Researcher: The target is a bacterial 2-amino-4-hydroxy-6-hydroxymethyldihydropteridine pyrophosphokinase, an enzyme of folate synthesis.

Its sequence is MAEVYLSLGSNLGDREKYLKEAVKRLKSNRNIVLKNLSPIYETKPVGYLEQDNFLNAAILIETDLTPYELLDVTTSIEAELKRERTIKWGPRTIDIDILLYDGFILHDEKLTIPHPHMWERVFVLIPLRDINPSLNKNGLSIDELIQRLIDKQGVWLYKKDWCEEV

The starting binder, a 65-residue minibinder, is QKRLTVAEMKAYAAGNPQGQKILRELLKDFIKRSGSISISIDKESLARFLERQKKRAEAREAAAQ

Computed backbone of the complex, before any changes:
């Protein structure tokens, strides 16, 4: 099965509920096995706009789905949870981003792997470090990447253990 | 770790008709959408990918009987 890292984010409505529902729907797919789940973190929104904080988590799955088949699944879950987008940086019910898919490097209009912004986002890197502290980009450890980011002050632990609730 | 281009992926699957079919299906939508291919993979990950898709195809065929 392919090893895949996903990022989850929600800043609209019952944010924790939307994270849990996303994980439950991923687990219900017979081609997906949940391998690891990070704590939930609360994070400041990007783009310096006034809006509610995000809840963010990272997950590790194993899957036989191809990258495009997996994108279809994550897109369907986002649609089912009725994501609303009024502006680019506005409130979001749930975002499910494919970060890494085994050893693939893929650039397409609808799918880019590794995710184009993952290495620049503390709210992605901190949950990822909990799942796999050995991740690196070009020899820089995930700890070093987190330490180098300008806006580190907007991420804190929200909920440590939620595995039994999904 | 050496990354394989599309041409090198096809060469890796040479003599493996099922692997060639799997690669064609993977690349089909990408080529159609972008007009160019920007995909690469290391050899070990390609081997795992082709083996996984082979097992899926066999399981689907067995279930259809």
């Amino acid at each position: 099965m392919a090893e895949v890292y996903l990022s989850l984010g929600s800043n609209l409505g019952d944010r924790e509920k939307y994270l849990k529902e996303a994980v439950k729907r991923l687990k219900s797919n017979r081609n997906i096995v949940l391998k690891n789940l990070s704590p939930i973190y609360e994070t400041k929104p990007v783009g310096y706009l006034e809006q509610d904080n995000f809840l963010n988590a990272a997950i590790l799955i194993e899957t036989d789905l191809t990258p495009y088949e997996l994108l279809d699944v994550t897109t369907s879950i986002e649609a089912e949870l009725k994501r609303e987008r009024t502006i680019k940086w506005g409130p979001r019910t749930i975002d499910i981003d494919i970060l890494l898919y085994d050893g693939f490097i893929l650039h397409d209009e609808k799918l880019t792997i590794p995710h184009p912004h993952m290495w620049e986002r503390v709210f992605v890197l901190i949950p990822l470090r909990d799942i796999n502290p050995s991740l690196n980009k070009n020899g820089l450890s995930i700890d070093e990447l987190i330490q180098r980011l300008i806006d580190k002050q907007g991420v804190w632990l929200y909920k440590k253990d939620w595995c039994e609730e999904v | 770790q050496k990354r394989l281009t599309v041409a090198e992926m096809k060469a890796y699957a040479a003599g493996n008709p099922q692997g060639q079919k799997i690669l064609r299906e993977l690349l089909k939508d990408f080529i159609k959408r972008s007009g160019s291919i920007s995909i690469s993979i290391d050899k070990e990950s390609l081997a795992r990918f082709l083996e996984r898709q082979k097992k899926r195809a066999e399981a689907r065929e067995a279930a259809a009987q």

Where does it sit?

Modeller: Along the target's strand from Phe104 to His107, pairing backbone to backbone. Binder helices cover the neighbouring target surface, including Tyr68, Asp64 and the N-terminus. All structures and binding effects here are computed, with no experimental measurements behind them.

Researcher: Mutations always refer to the binder. With tryptophan in place of Arg3, leucine in place of Ile41, serine in place of Phe49 and alanine in place of Arg52, does it hold on differently?

Modeller: Yes, its predicted hold weakens, so the start remains the current lead. No reliable pose emerges. Phe49 packs against the target's Thr66 and Phe104, while Arg52 pairs with its Asp102. Shrinking both plausibly strips away that support, though the other mutations may contribute.

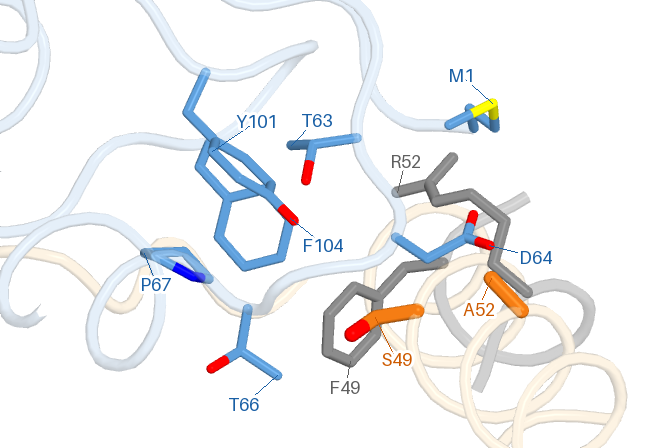
Serine in place of Phe49 and alanine in place of Arg52, overlaid on the earlier pose near the target's Met1, Thr66 and Phe104, with old side chains gray, new ones orange and target residues blue. Dashes in these pictures mark polar contacts in a single prediction; the text follows the consensus of the predictions, so the two can differ.

Researcher: Would glutamate in place of Ser38 and threonine in place of Ser40 hold more firmly?

Modeller: Yes, more firmly in the prediction, and this becomes the current lead. Both positions keep their backbone hydrogen bonds, to the target's His107 and Ile105 respectively. Threonine favors strands and may steady the pairing, but the contacts show no clear gain.

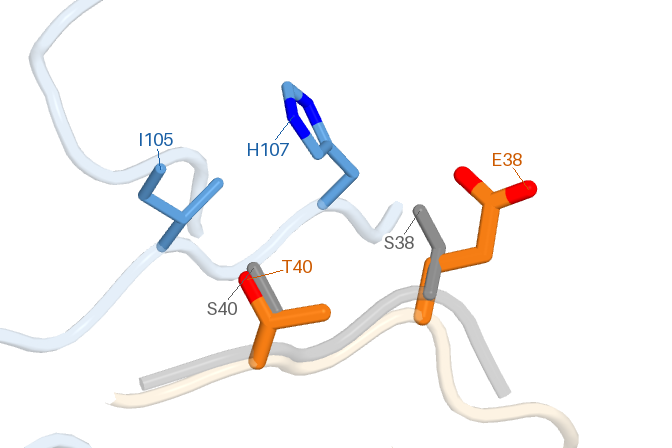
Glutamate in place of Ser38 and threonine in place of Ser40, beside the target's Ile105 and His107.

Researcher: Alanine in place of Arg33 and threonine in place of Asp42: good or bad for binding?

Modeller: Bad; predicted binding drops, and the pose is uncertain. In the current lead, Arg33 lies against the target's Tyr68 and forms a salt bridge with its Asp72. Alanine can do neither, making it a likelier cause than the mutation at Asp42, which only grazes the target.

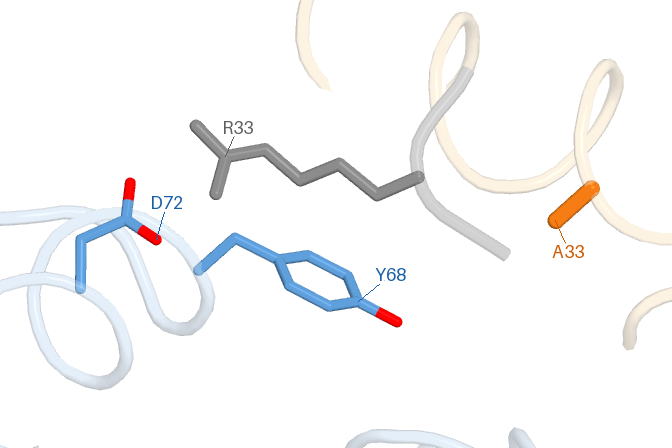
Alanine in place of Arg33, overlaid on the earlier pose by the target's Tyr68 and Asp72.

Researcher: Sum up glutamate in place of Arg33, lysine in place of Thr40, aspartate in place of Arg48 and leucine in place of Gln53.

Modeller: A steep predicted decline, without a dependable pose. Arg33 and Arg48 pair with the target's Asp72 and Asp102, so acids there probably turn attraction into repulsion. Leucine also cannot make Gln53's hydrogen bond to the backbone of the target's Asp64.

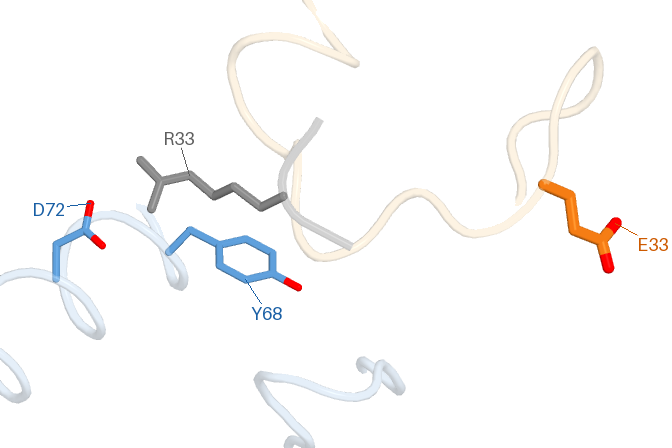
Glutamate in place of Arg33, overlaid on the earlier pose by the target's Tyr68 and Asp72.

Researcher: If we put phenylalanine in place of Arg52 and proline in place of Arg56, does the hold change?

Modeller: Yes, it loosens in the model, leaving no trustworthy pose. Arg56 hydrogen-bonds to the backbone of the target's Asp64 and pairs with its Glu69. Proline offers neither interaction and tends to disrupt helices. Phenylalanine's effect near the target's N-terminus cannot be separated out.

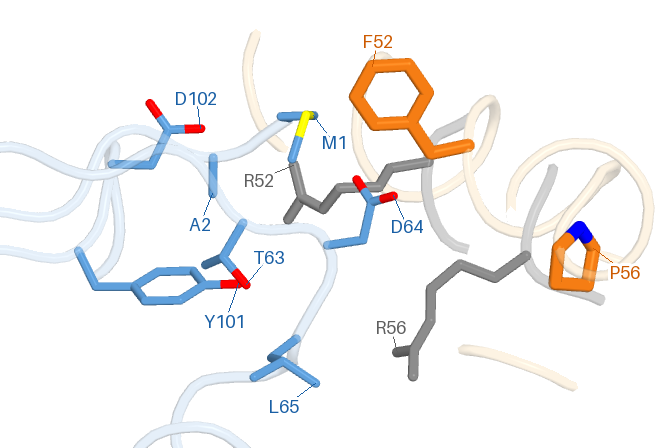
Phenylalanine in place of Arg52 and proline in place of Arg56, overlaid on the earlier pose near the target's Met1, Asp64 and Asp102.

Researcher: Would asparagine in place of Thr40 and lysine in place of Gln53 give a firmer grip?

Modeller: No, a weaker one is predicted, with the placement unresolved. Asparagine suits strands less than threonine and may unsettle the pairing with the target's Ile105. Lysine might also fail to reproduce Gln53's hydrogen bond.

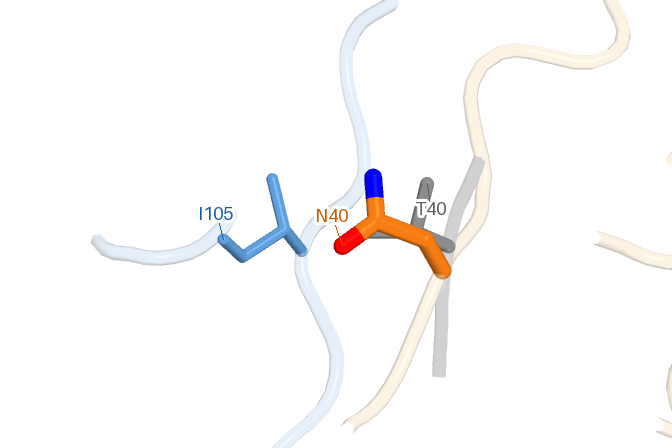
Asparagine in place of Thr40, beside the target's Ile105.

Researcher: Glycine in place of Asp29 and proline in place of Arg56: help or harm?

Modeller: Harm; computed binding falls. Position 56 loses the target's Asp64 and Glu69, and position 29 no longer brushes its Tyr68. Despite new contacts elsewhere, the binder's Arg48 loses its salt bridge and Phe49 leaves the target's Thr66. Both replacements are poor helix formers, which may explain the rearrangement.

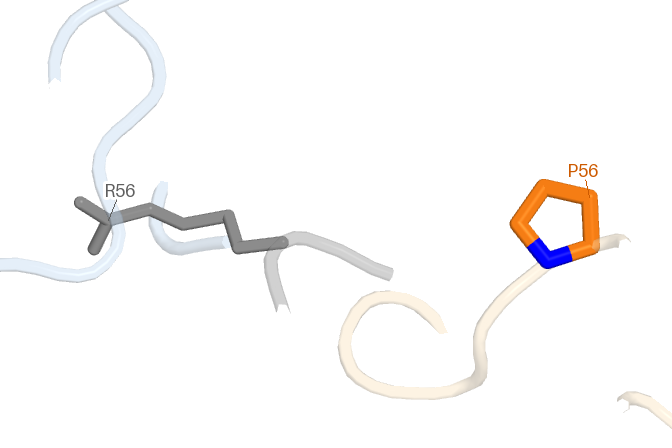
Proline in place of Arg56, with the old binder overlaid on the new pose and no target residue near enough to draw.

Researcher: What follows from glutamate in place of Ser36, valine in place of Ile39, threonine in place of Asp42 and alanine in place of Ser45?

Modeller: Improvement, as predicted, and all four are carried forward. Contacts hardly change: Val39 still rests on the target's Phe104 and Ala45 on its Gly103. Alanine may stabilize its helix, but nothing isolates that. Threonine's presence here suggests that losing Arg33 drove the earlier decline involving Thr42.

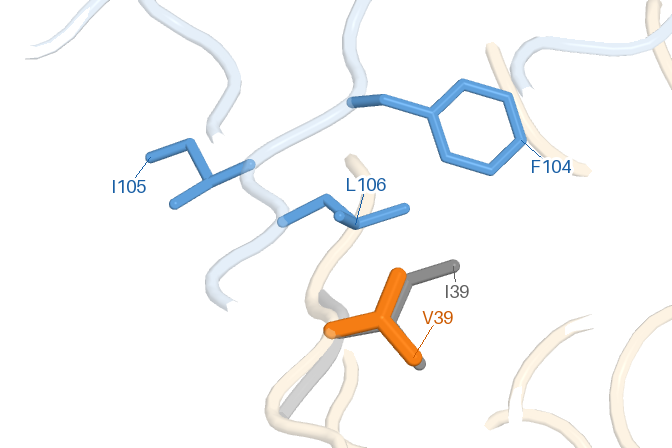
Valine in place of Ile39, beside the target's Phe104, Ile105 and Leu106.

Researcher: Does the binder hold differently with proline in place of Arg3 and threonine in place of Ile22?

Modeller: Yes, the predicted hold is far weaker, and no convincing pose remains. Proline cannot donate Arg3's hydrogen bond to the target's Gly103. Ile22 makes no lasting target contact, but a polar replacement could disturb the binder's own packing. Either mutation might be responsible.

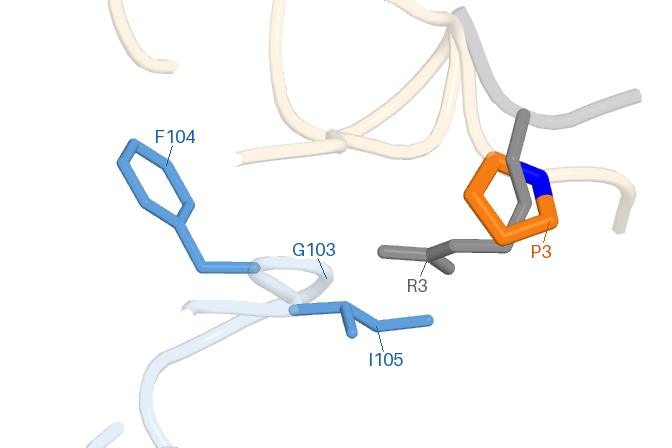
Proline in place of Arg3, near the target's Gly103, Phe104 and Ile105.

Researcher: Would aspartate in place of Glu44 and valine in place of Arg52 bind more firmly?

Modeller: Yes, the model favors this design, which becomes the current lead. Position 52 gives up its salt bridge to the target's Asp102 and packs on its Met1 and Asp64. A compact nonpolar group may fit better there. Position 44 stays off the interface, though it could act indirectly.

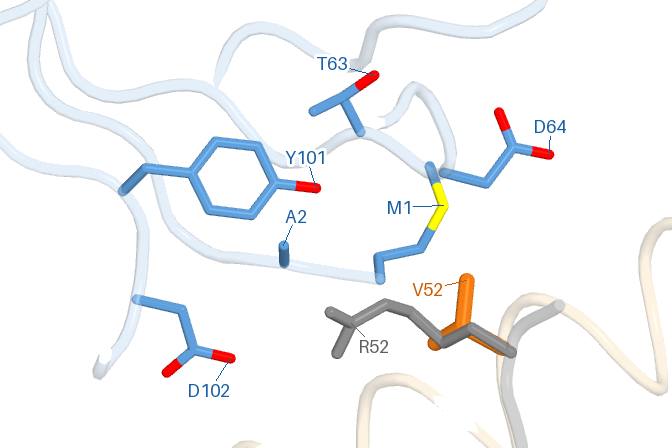
Valine in place of Arg52, near the target's Met1, Asp64 and Asp102.

Researcher: Lysine in place of Arg3, aspartate in place of Phe30, lysine in place of Val39 and tyrosine in place of Arg56: good or bad?

Modeller: Bad; predicted binding drops sharply, with no settled pose. Phe30 covers the target's Tyr68 and Leu106, and Val39 its Phe104. Burying charges against those hydrophobic side chains is probably costly. Tyrosine also forfeits Arg56's salt bridge.

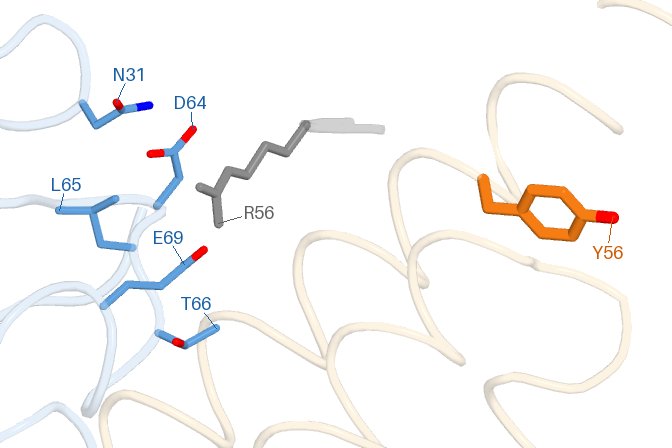
Tyrosine in place of Arg56, overlaid on the earlier pose near the target's Asp64, Thr66 and Glu69.

Researcher: Give a verdict on serine in place of Thr42 and arginine in place of Val52.

Modeller: Decline, in the prediction. Arginine regains the salt bridge to the target's Asp102 but leaves its Asp64, while position 42 loses a backbone hydrogen bond to its Gly103. Restoring a salt bridge need not improve the whole interface.

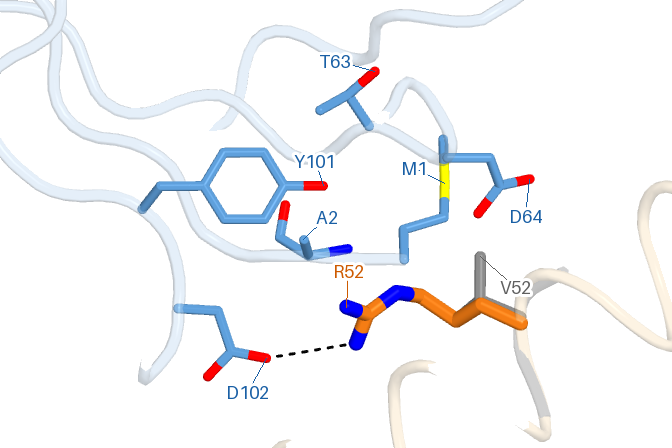
Arginine in place of Val52, near the target's Met1, Ala2 and Asp102.

Researcher: With lysine in place of Arg3, alanine in place of Glu38 and alanine in place of Val52, does the hold change?

Modeller: Yes, it is predicted to slip. Ala38 keeps the backbone bond to the target's His107. Lys3 loses the hydrogen bond to its Gly103, and Ala52 only skims its Met1 and Asp64, perhaps being too small to fill that space.

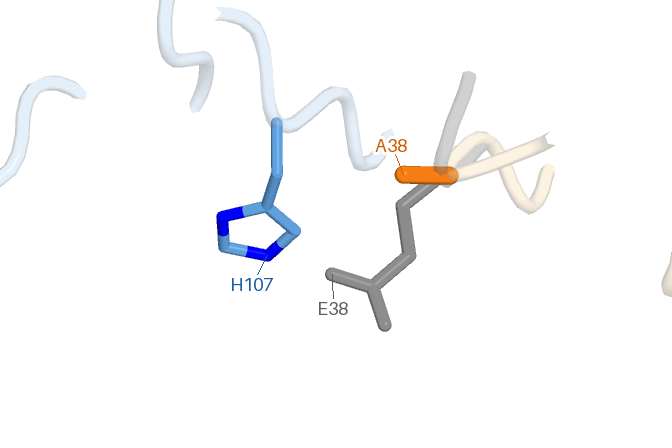
Alanine in place of Glu38, beside the target's His107.

Researcher: Would histidine in place of Gly19, methionine in place of Phe30 and lysine in place of Glu36 hold more firmly?

Modeller: Yes, by prediction, and this is now the current lead. Methionine preserves the hydrophobic packing on the target's Tyr68 and Leu106. Lys36 merely grazes its His107, and His19 stays off the interface. Replacing glycine may steady the helix, and lysine may suit the acidic surroundings, but the contacts leave the cause open.

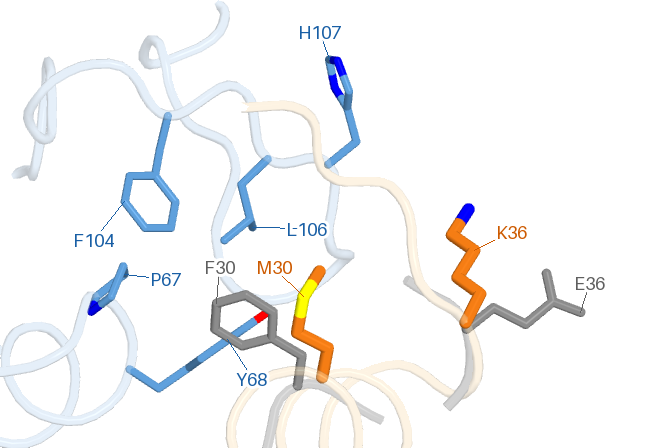
Methionine in place of Phe30 and lysine in place of Glu36, near the target's Tyr68, Leu106 and His107.

Researcher: Isoleucine in place of Leu26, glutamate in place of Asp29, tyrosine in place of Arg48 and isoleucine in place of Val52: help or harm?

Modeller: Harm; computed binding falls a long way. Tyr48 reaches the target's Met1 but loses the salt bridge to its Asp102, and Glu29 approaches its like-charged Glu69. The binder's Met30 also leaves the target's Leu106, and Thr42 loses its backbone bond. These losses probably outweigh the added packing at the N-terminus.

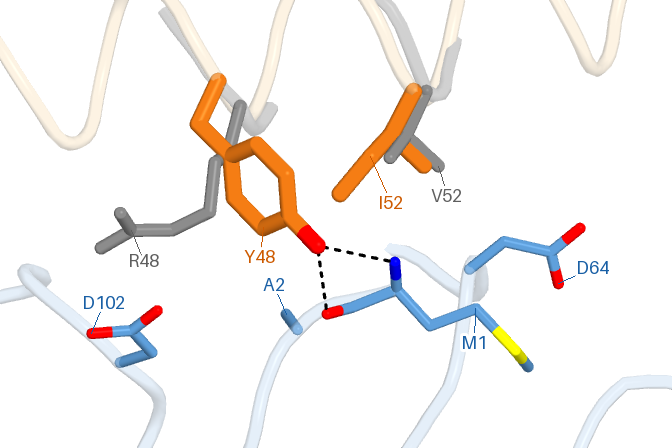
Tyrosine in place of Arg48 and isoleucine in place of Val52, near the target's Met1, Asp64 and Asp102.

Researcher: Lysine in place of Leu26 and phenylalanine in place of Val52?

Modeller: Decline, as modelled. Phenylalanine touches more of the target's N-terminus, but position 26 moves from the edge of its Phe104 toward its Thr66, and the binder's Met30 loses the target's Leu106. The bulk or the new charge may shift the binder.

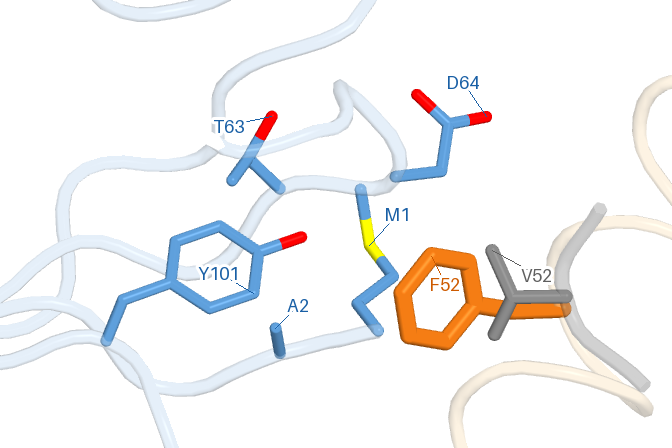
Phenylalanine in place of Val52, near the target's Met1, Ala2 and Asp64.

Researcher: If we put proline in place of Arg3 and phenylalanine in place of Met30, does it hold differently?

Modeller: Yes, it is predicted to hold better and becomes the current lead. Pro3 packs on the target's Ile105 without the old hydrogen bond, and Phe30 covers its Tyr68 and Leu106 as methionine does. Neither earns sole credit. Since proline is tolerated here, threonine in place of Ile22 looks the likelier cause of that earlier steep decline.

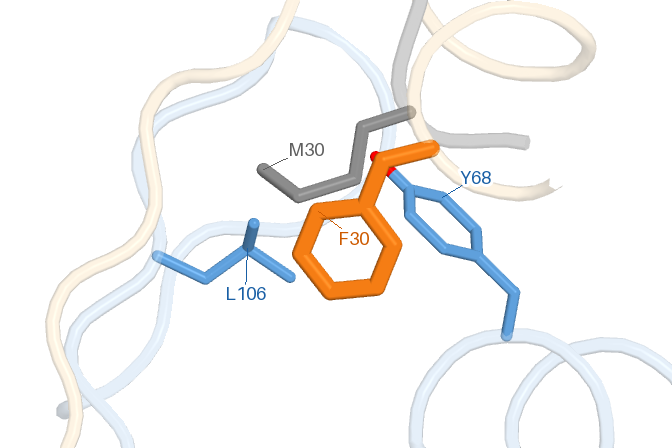
Phenylalanine in place of Met30, beside the target's Tyr68 and Leu106.

Researcher: Would tyrosine in place of Pro3, glutamate in place of Lys36, arginine in place of Lys43 and arginine in place of Val52 bind more firmly?

Modeller: No, far less firmly in the prediction. Tyr3 still packs on the target's Ile105, Arg52 touches its N-terminus and Asp64, and positions 36 and 43 make no stable contact. The binder's Thr42 and Ala45 lose some packing, but the contacts hardly explain so large a drop.

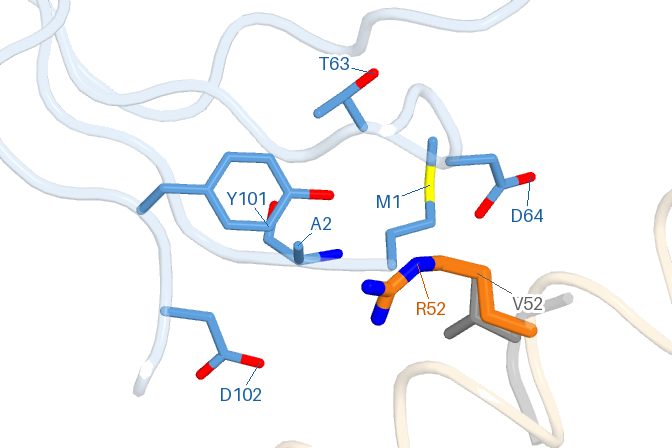
Arginine in place of Val52, near the target's Met1, Ala2 and Asp64.

Researcher: Lysine in place of Glu38, lysine in place of Ile41 and alanine in place of Arg48: good or bad?

Modeller: Bad; predicted binding plunges and the pose is unreliable. Lys41 would bring a charge against the target's Phe104, and Ala48 cannot pair with its Asp102. Position 38 binds mainly through its backbone, so it seems less suspect.

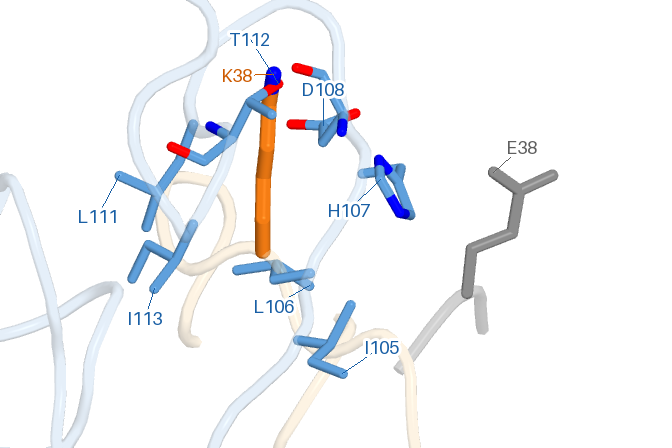
Lysine in place of Glu38, overlaid on the earlier pose near the target's His107 and Asp108.

Researcher: Which design is best overall?

Modeller: The one that introduces Pro3 and restores Phe30. It also carries His19, Lys36, Glu38, Val39, Thr40, Thr42, Asp44, Ala45 and Val52. It is predicted to bind far better than the start, with a confidently modelled interface.

Its sequence is QKPLTVAEMKAYAAGNPQHQKILRELLKDFIKRSGKIEVTITKDALARFLEVQKKRAEAREAAAQ

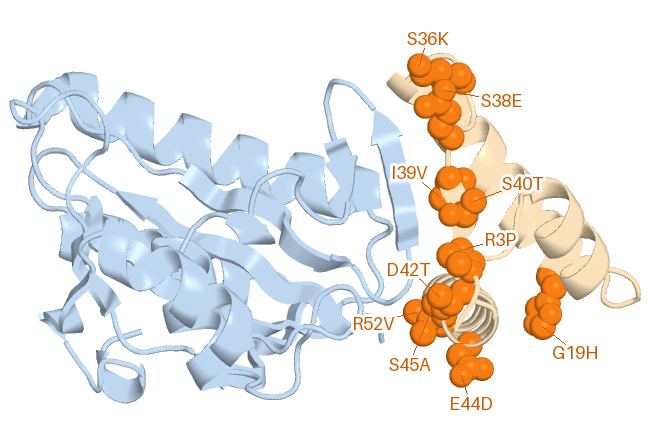
The final complex, with the target pale blue, the binder pale orange and side chains differing from the start as orange spheres.

Researcher: What does this target want from a binder?

Modeller: The predictions favor backbone pairing from binder positions 38, 40 and 42 to the target's His107, Ile105 and Gly103, with threonine at 40 and 42. They favor hydrophobic side chains at 30, 39, 41 and 49 over the target's Tyr68, Phe104 and Leu106, proline at 3 against its Ile105, and compact valine at 52 by its Met1.

Around these, the binder's Arg33, Arg48 and Arg56 meet the target's Asp72, Asp102 and Asp64 with Glu69, while the binder's Gln53 supplies a hydrogen bond. Because mutations always come in groups, individual preferences remain inferences. The predictions disfavor removing or reversing those positive charges, putting charges on the hydrophobic patch, placing proline at 56, and making position 52 much larger or smaller.